# Changing a nanobody's interface with a DUF3224 protein

The target was a bacterial DUF3224 domain-containing protein.

Target sequence: MHAHATGSFSISMTPATAPQRAGRTSLGRVLLEKVYAGDLVATAKGEMLNAVTDTQGAAGYVAMEAITGVLEGREGSFVAQHAGTMADGRQQLTIVIVPHSGTGQLTGISGTLAIRIENGQHFYDIDYSLPE

Starting nanobody, numbered sequentially along the chain: QLQLVESGGGLVQPGGSLRLSCEASGFTFGPSIMGWYRQAPGKQRELVAFITSGGSTNYADSVKGRFTISRDNAKNTVYLQMNSLRPEDTAIYYCAKTVRLESGSFIILKQYWGKGTPVTVSS

Predicted starting complex, target first:
Amino acid sequence: MHAHATGSFSISMTPATAPQRAGRTSLGRVLLEKVYAGDLVATAKGEMLNAVTDTQGAAGYVAMEAITGVLEGREGSFVAQHAGTMADGRQQLTIVIVPHSGTGQLTGISGTLAIRIENGQHFYDIDYSLPE
Amino acid sequence: QLQLVESGGGLVQPGGSLRLSCEASGFTFGPSIMGWYRQAPGKQRELVAFITSGGSTNYADSVKGRFTISRDNAKNTVYLQMNSLRPEDTAIYYCAKTVRLESGSFIILKQYWGKGTPVTVSS
């Protein structure tokens, strides 16, 4: 079965450690907490490693977040993996559901997520599949 | 430009108290977290405590019950009350302001730092 879920989220981001300097780049570890609303009603905890360069608008990050709750009526959990870069006014961001990370009624979930920030509000889109 | 100016460090005997202050000035965007970090000789810089703009606090385990972070938003100032000081608290203490940068689909953190204020706990 294939489906699409949408909604909003709030996020809390706190530094886990002081950043480390590597040449022209500041490397940081960040603790993430999210609350998802809409088609996904869930909480998430995770961590991000970010690299913020001395060049304005140039940065990258990776992250893992464990999401627990209800996706379109199905109770369970899964893990999302983020990898992205930005530079020169361009962004590339890939968010995938880690294979075999689903539990409960979300066992076997696979898919991708996208994030949009509009007027200071945070939105998500999930394209996912579940075994029939 | 954001400036962070720490004060209140010094030499104190074990069991004593110090109050650190950090005044922030300049223009910043987005939600921010104010915090204190410390670096002892030969060690990596570590988080001591932070406080969100909404007043939520977090402490390293090593300082819980002894240190208190607070902020005065009207003065753009964050404080660290350090009680029951130990020789292990000897370090340079740095104030930091952490802001979120949001662009398109990206949310990352950027930190701004003060120059630090030394604290020595010794008999």

All structures and outcomes here are computed predictions, not laboratory measurements.

## 1. S32->D

Binder S32, in CDR1, made no steady contact with the target. With aspartate there, predicted binding was stronger, and the variant became the parent sequence. D32 found no steady partner either, but binder Q44 gained a hydrogen bond to target Q20, while binder T98 loosened from target P15. The contacts did not clearly explain the gain, which may have been indirect.

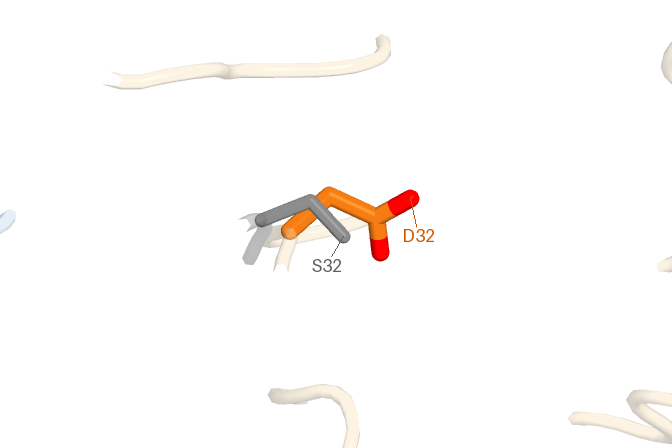
The S32->D site, with the old side chain gray and the new one orange; target residues, blue in close-ups, are too distant to appear. Only one of the repeated predictions is pictured each time, with dashes for its possible hydrogen bonds; the text counts only contacts that most of the models share.

## 2. R100->F

In CDR3, binder R100 hydrogen-bonded to the backbone of target I11 and lay against M13. Phenylalanine brought a large predicted loss, so arginine stayed. The variant could not be placed reliably on the target. A rigid ring cannot donate arginine's hydrogen bond and may have fitted poorly, though there were no dependable contacts to confirm this.

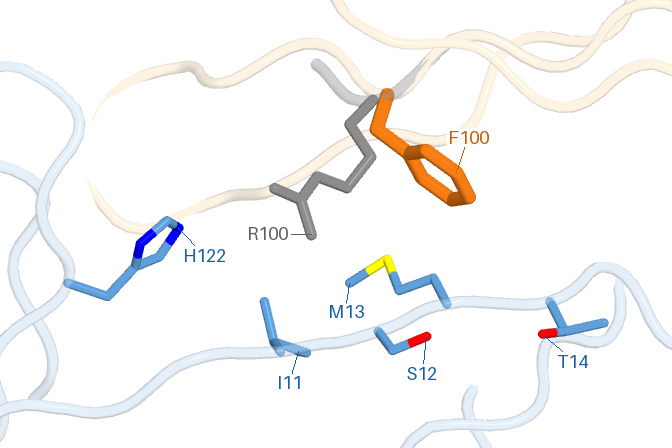
R100->F beside target I11, S12, M13, T14 and H122.

## 3. T98->F + I108->V

In the binder's CDR3, T98 grazed target P15, and I108 rested on target M48. The pair was predicted to be beneficial and was carried forward. F98 covered target P15 and P19, while V108 met N50, V52 and Y61. Binder Q111 gained contact with target S26 and a hydrogen bond to the L27 backbone, although binder Q44 lost its bond. Aromatic rings stack well on prolines, which plausibly helped, but the repacking at 108 could have mattered as much.

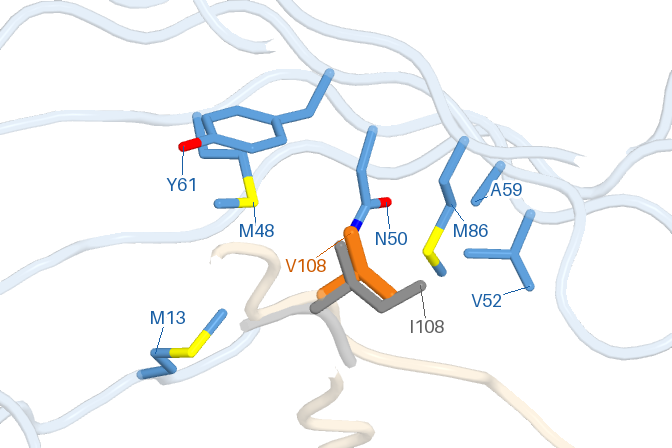
I108->V among target M48, N50, V52 and Y61.

## 4. I33->T + F106->Y

Binder I33, in CDR1, touched target T14, while F106, in CDR3, nestled among target Y61, G84, T85, M86, Q91 and L93. Predicted binding was much weaker, and the parent sequence stood. The nanobody adopted a different pose, with Y106 on target M13 and T33 lacking a steady partner. Each change added a hydroxyl, which is costly to bury without a hydrogen bond, so either might have upset the original fit.

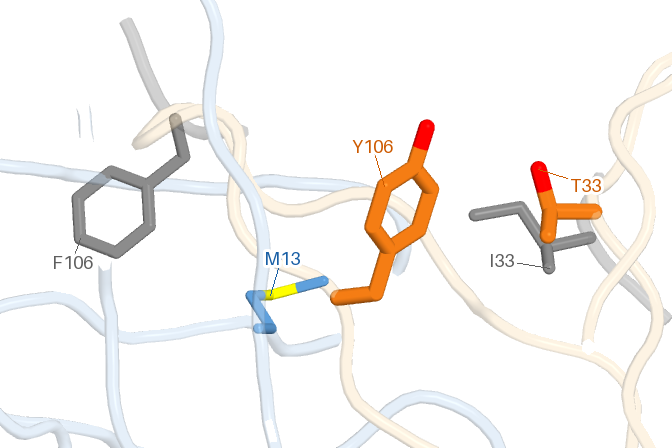
I33->T + F106->Y with target M13, the old binder overlaid on the new pose.

## 5. Q111->D

Binder Q111, in CDR3, touched target P19 and S26 and hydrogen-bonded to the L27 backbone. The variant was expected to be a far weaker binder and was set aside. Its pose changed, leaving D111 only brushing target Q56. Aspartate is shorter than glutamine and lacks its donor amide, and with the rest of this loop unchanged it apparently could not support the same arrangement.

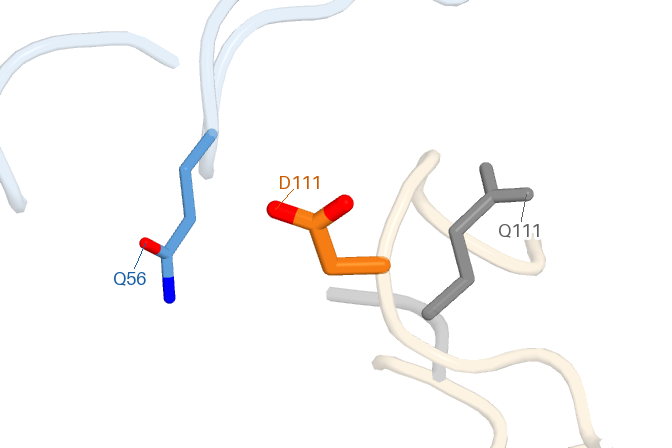
Q111->D near target Q56, the old binder overlaid on the new pose.

## 6. F98->N + I107->F

Binder F98 spanned target P15 and P19, and I107, also in CDR3, sat among target F9, I11, M13, I117 and H122. The combination was predicted to be deleterious and was dropped. N98 reached only P15. F107 exchanged target F9 and H122 for M48 and I115, and binder E102 stopped packing against H122. Reduced proline coverage, rearrangement around the larger ring, or both could have caused the loss.

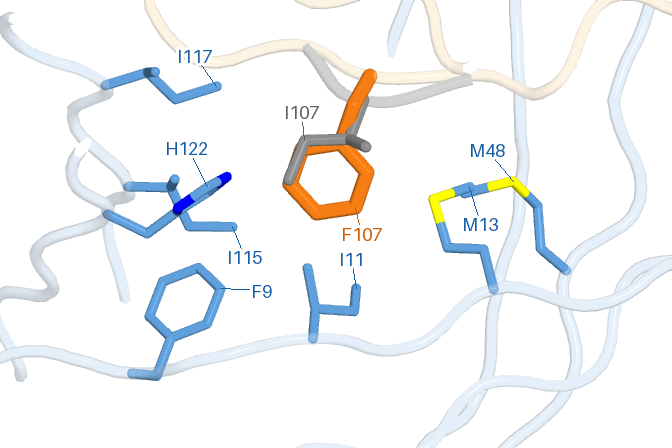
I107->F amid target F9, I11, M13, M48, I115, I117 and H122.

## 7. E102->D

Binder E102, in CDR3, lay against target I117 and H122 and hydrogen-bonded to the histidine. Shortening it gave a predicted loss, so glutamate remained. D102 kept the bond and the I117 contact but no longer packed against H122. Farther away, binder V108 left target N50, and binder Q111 lost its bond to target L27. Since the charge was unchanged, glutamate's extra reach probably mattered.

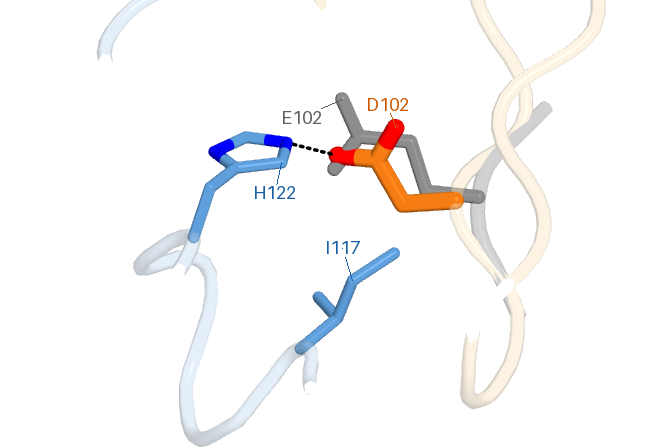
E102->D next to target I117 and H122.

## 8. S103->E + G104->F

In the binder's CDR3, S103 hydrogen-bonded to target Q91 through both backbone and side chain, and G104 made a backbone-to-backbone bond with target I117. The changes were predicted to be neutral and were not adopted. Those bonds disappeared, but E103 touched target M86, F104 lay across M86, G89, R90 and Q91, and binder S105 bonded to the backbone of target I115. The new interactions seemed to balance the lost ones.

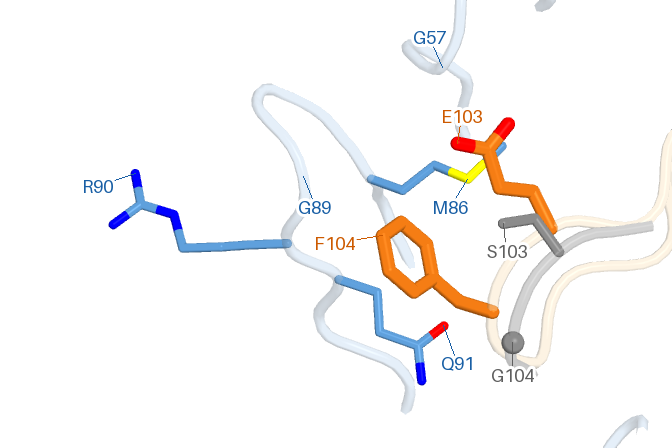
S103->E + G104->F with target M86, G89, R90 and Q91.

## 9. F98->L + S105->R

Binder F98 covered target P15 and P19, while S105, in CDR3, hydrogen-bonded to target Q91 and touched I115. Predicted binding was weaker, leaving the parent sequence in place. L98 retained only P15, and R105 only its backbone bond to Q91. Binder Q111 also let go of target S26 and L27. Leucine may have been too small to bridge the prolines, or arginine too long to replace serine's close hydrogen bond.

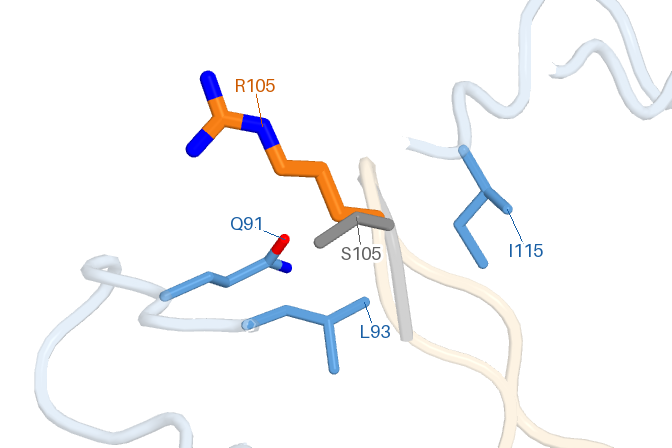
S105->R near target Q91, L93 and I115.

## 10. I107->S + Q111->D

Binder I107 contacted target F9, I11, M13, I117 and H122, and binder Q111 engaged target P19, S26 and the L27 backbone. Together the changes produced a predicted gain and entered the parent sequence. S107 touched only M13, while D111 rested on P19 and hydrogen-bonded to S26. Binder F50, R100 and V108 gained packing against target P15, I11 and A59, respectively.

This variant differed from variant 5 only at 107, so serine there turned a large predicted loss into a gain. Perhaps the smaller residue let the loop settle where aspartate could reach S26. The effect of a change can depend on the rest of its loop.

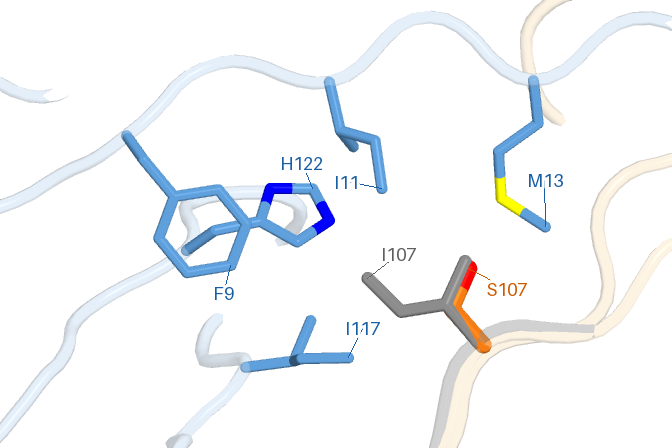
I107->S with target F9, I11, M13, I117 and H122.

## 11. V108->Q + L109->Y

Binder V108 touched target N50, V52, A59 and Y61. Its CDR3 neighbor L109 contacted target M13, T14, P15 and V30, with a backbone hydrogen bond to N50. The pair was predicted to be strongly deleterious and was discarded. Q108 kept only A59, Y109 lost M13 and T14, and binder D111 lost its bond to target S26. Larger, more polar side chains probably suited this mostly nonpolar surface poorly, though their effects were not separated.

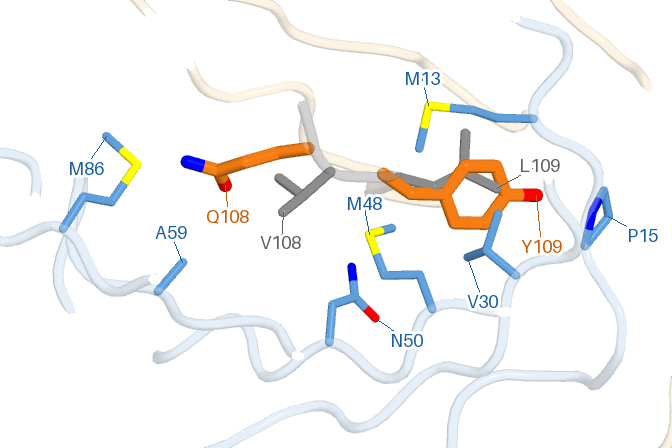
V108->Q + L109->Y among target M13, P15, V30, N50 and A59.

## 12. S107->A

Binder S107 touched only target M13. With alanine, predicted binding was essentially unchanged, and serine was retained. A107 made the same contact, and no others shifted. The hydroxyl therefore seemed dispensable, suggesting that small size was the useful property here.

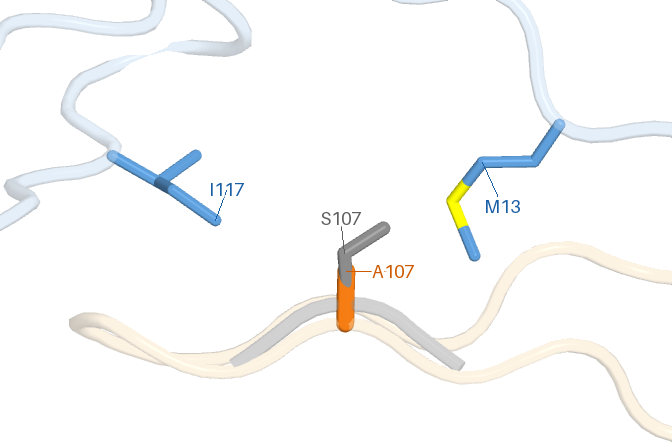
S107->A beside target M13 and I117.

## 13. R100->L + E102->L

Binder R100 lay along target I11 and M13, bonding to the I11 backbone, while binder E102 touched target I117 and H122, bonding to the latter. This variant was expected to be a weaker binder and was not kept. L100 touched only M13, and L102 met target I117, G120 and H122. Both hydrogen bonds were gone, and nonpolar contact apparently did not compensate, although neither change could be blamed alone.

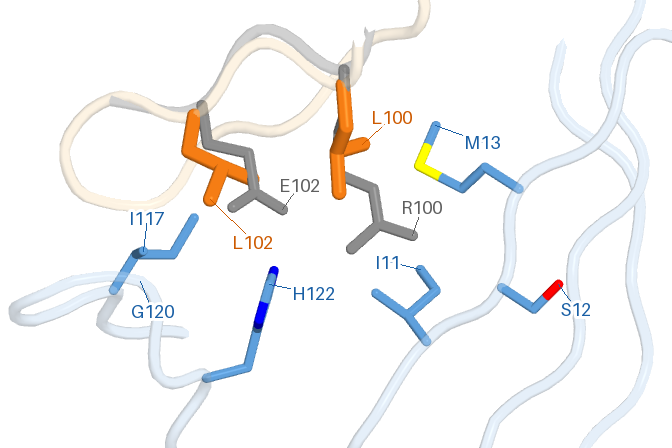
R100->L + E102->L with target I11, M13, I117, G120 and H122.

## 14. I33->L + D111->H

Binder I33 rested on target T14 and P15, and binder D111 touched target P19 and hydrogen-bonded to S26. The result was a predicted loss, and the parent sequence held. L33 and H111 preserved all these contacts, while binder F50 slipped off target P15. That small difference did not readily explain the outcome; altered shape at 33 or the missing negative charge at 111 may have contributed.

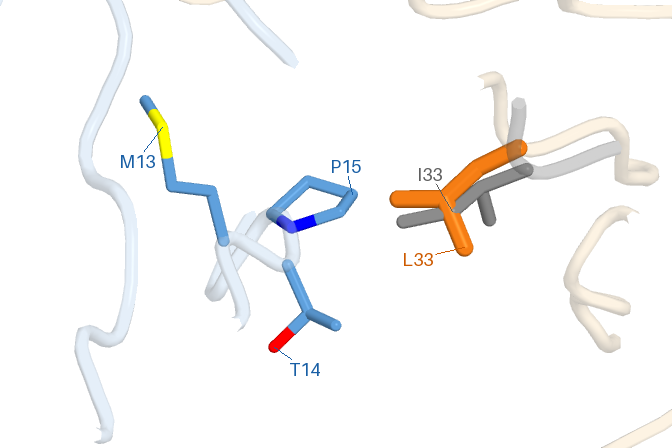
I33->L near target M13, T14 and P15.

## 15. I33->L + D111->I

The changes again replaced binder I33, on target T14 and P15, and binder D111, on target P19 and S26. Predicted binding was far weaker, and neither was kept. L33 touched only T14 and I111 only P19, while binder F106, S107 and L109 also lost packing. Only position 111 distinguished this from variant 14, so the steeper loss plausibly reflected isoleucine's inability to hydrogen-bond to S26 through its side chain.

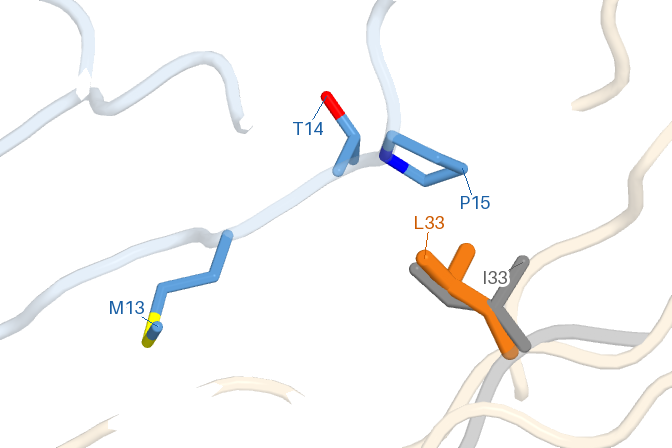
I33->L in the variant carrying D111->I, with target M13, T14 and P15.

## 16. I33->N + F106->P

Binder I33 contacted target T14 and P15, while binder F106 filled the patch formed by target G60, Y61, G84, T85, M86, Q91 and L93. A large predicted loss followed, and the variant was rejected. N33 merely grazed target M13, P106 kept only Y61 and M86, and binder D111 lost its hydrogen bond. Reduced hydrophobic packing at either site was a likely cause, and proline may also have constrained the loop.

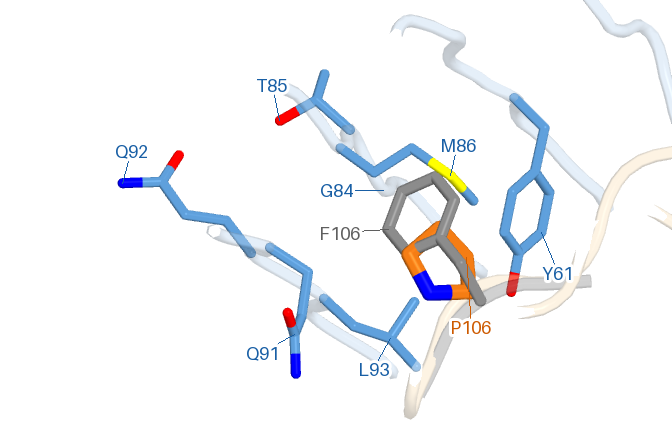
F106->P against target Y61, G84, T85, M86, Q91 and L93.

## 17. L109->M + K110->R

In the binder's CDR3, L109 touched target M13, T14, P15 and V30 and bonded through its backbone to N50, while K110 leaned on target V52. The pair was predicted to be neutral, so the parent sequence stayed. M109 and R110 reproduced those contacts, probably because one remained hydrophobic and similar in size, and the other long and positively charged.

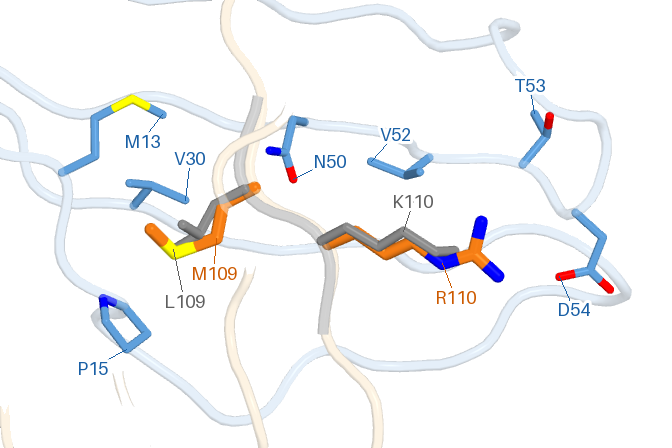
L109->M + K110->R with target M13, P15, V30, N50 and V52.

## 18. F50->I

Binder F50, in CDR2, lay against target T14 and P15. The isoleucine variant was expected to bind about equally well and was not adopted. I50 kept P15, but target T14 lost contact with binder positions 33, 50 and 109. Packing against T14 thus appeared to contribute little in this setting.

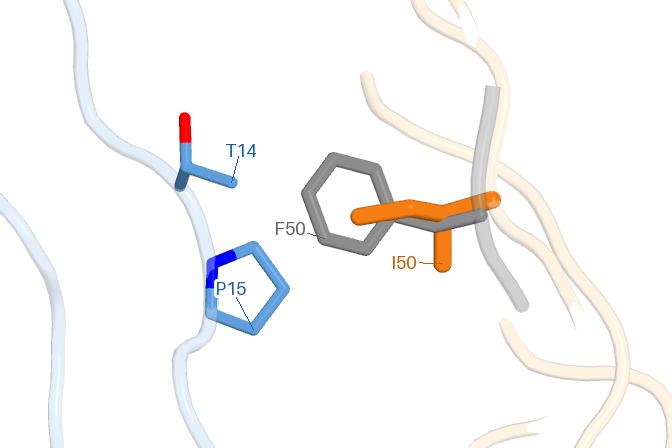
F50->I beside target T14 and P15.

## The final design and what the target wants

The best design was variant 10, carrying S32->D + T98->F + I107->S + I108->V + Q111->D. Its predicted binding was far stronger than that of the starting nanobody, and its interface was modelled with confidence.

Final sequence: QLQLVESGGGLVQPGGSLRLSCEASGFTFGPDIMGWYRQAPGKQRELVAFITSGGSTNYADSVKGRFTISRDNAKNTVYLQMNSLRPEDTAIYYCAKFVRLESGSFSVLKDYWGKGTPVTVSS

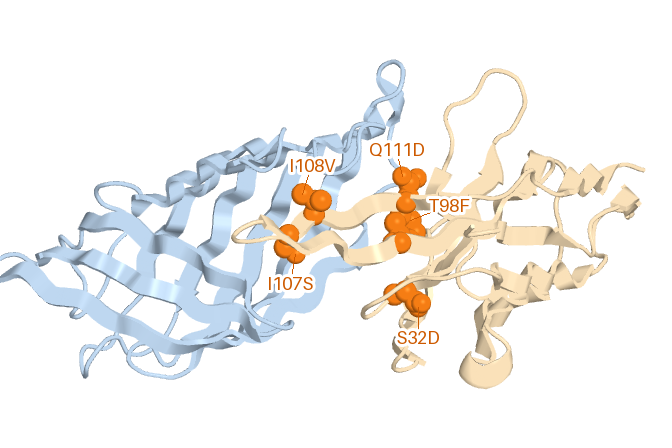
The final complex, with the target pale blue, the binder pale orange and side chains that differ from the start as orange spheres.

The predictions favored an interface carried by CDR3, with hydrophobic side chains matched to each patch. Binder F106 occupied the surface around target Y61 and M86, F98 spanned target P15 and P19, a compact V108 met target V52, and leucine or methionine at 109 covered target M13 and V30. Most evidence for these preferences came from paired changes. Outside CDR3, binder I33 and either phenylalanine or isoleucine at 50 supplied nonpolar support, and framework Y37, R45 and L47 lay around target A18. Binder D32 was favored without any steady contact.

The predictions also favored polar groups with the reach to make specific hydrogen bonds: binder R100 to the backbone of target I11, E102 to target H122, S105 to target Q91 and D111 to target S26. That aspartate was favored only alongside a small residue, serine or alanine, at 107. Binder positions 103 and 104 tolerated a joint exchange of hydrogen bonds for packing.

The models argued against phenylalanine at binder position 100, a shorter acid at 102, isoleucine at 111, and D111 combined with I107. They also disfavored the paired changes that replaced I33 and F106, shrank F98, or put larger polar residues at 108 and 109.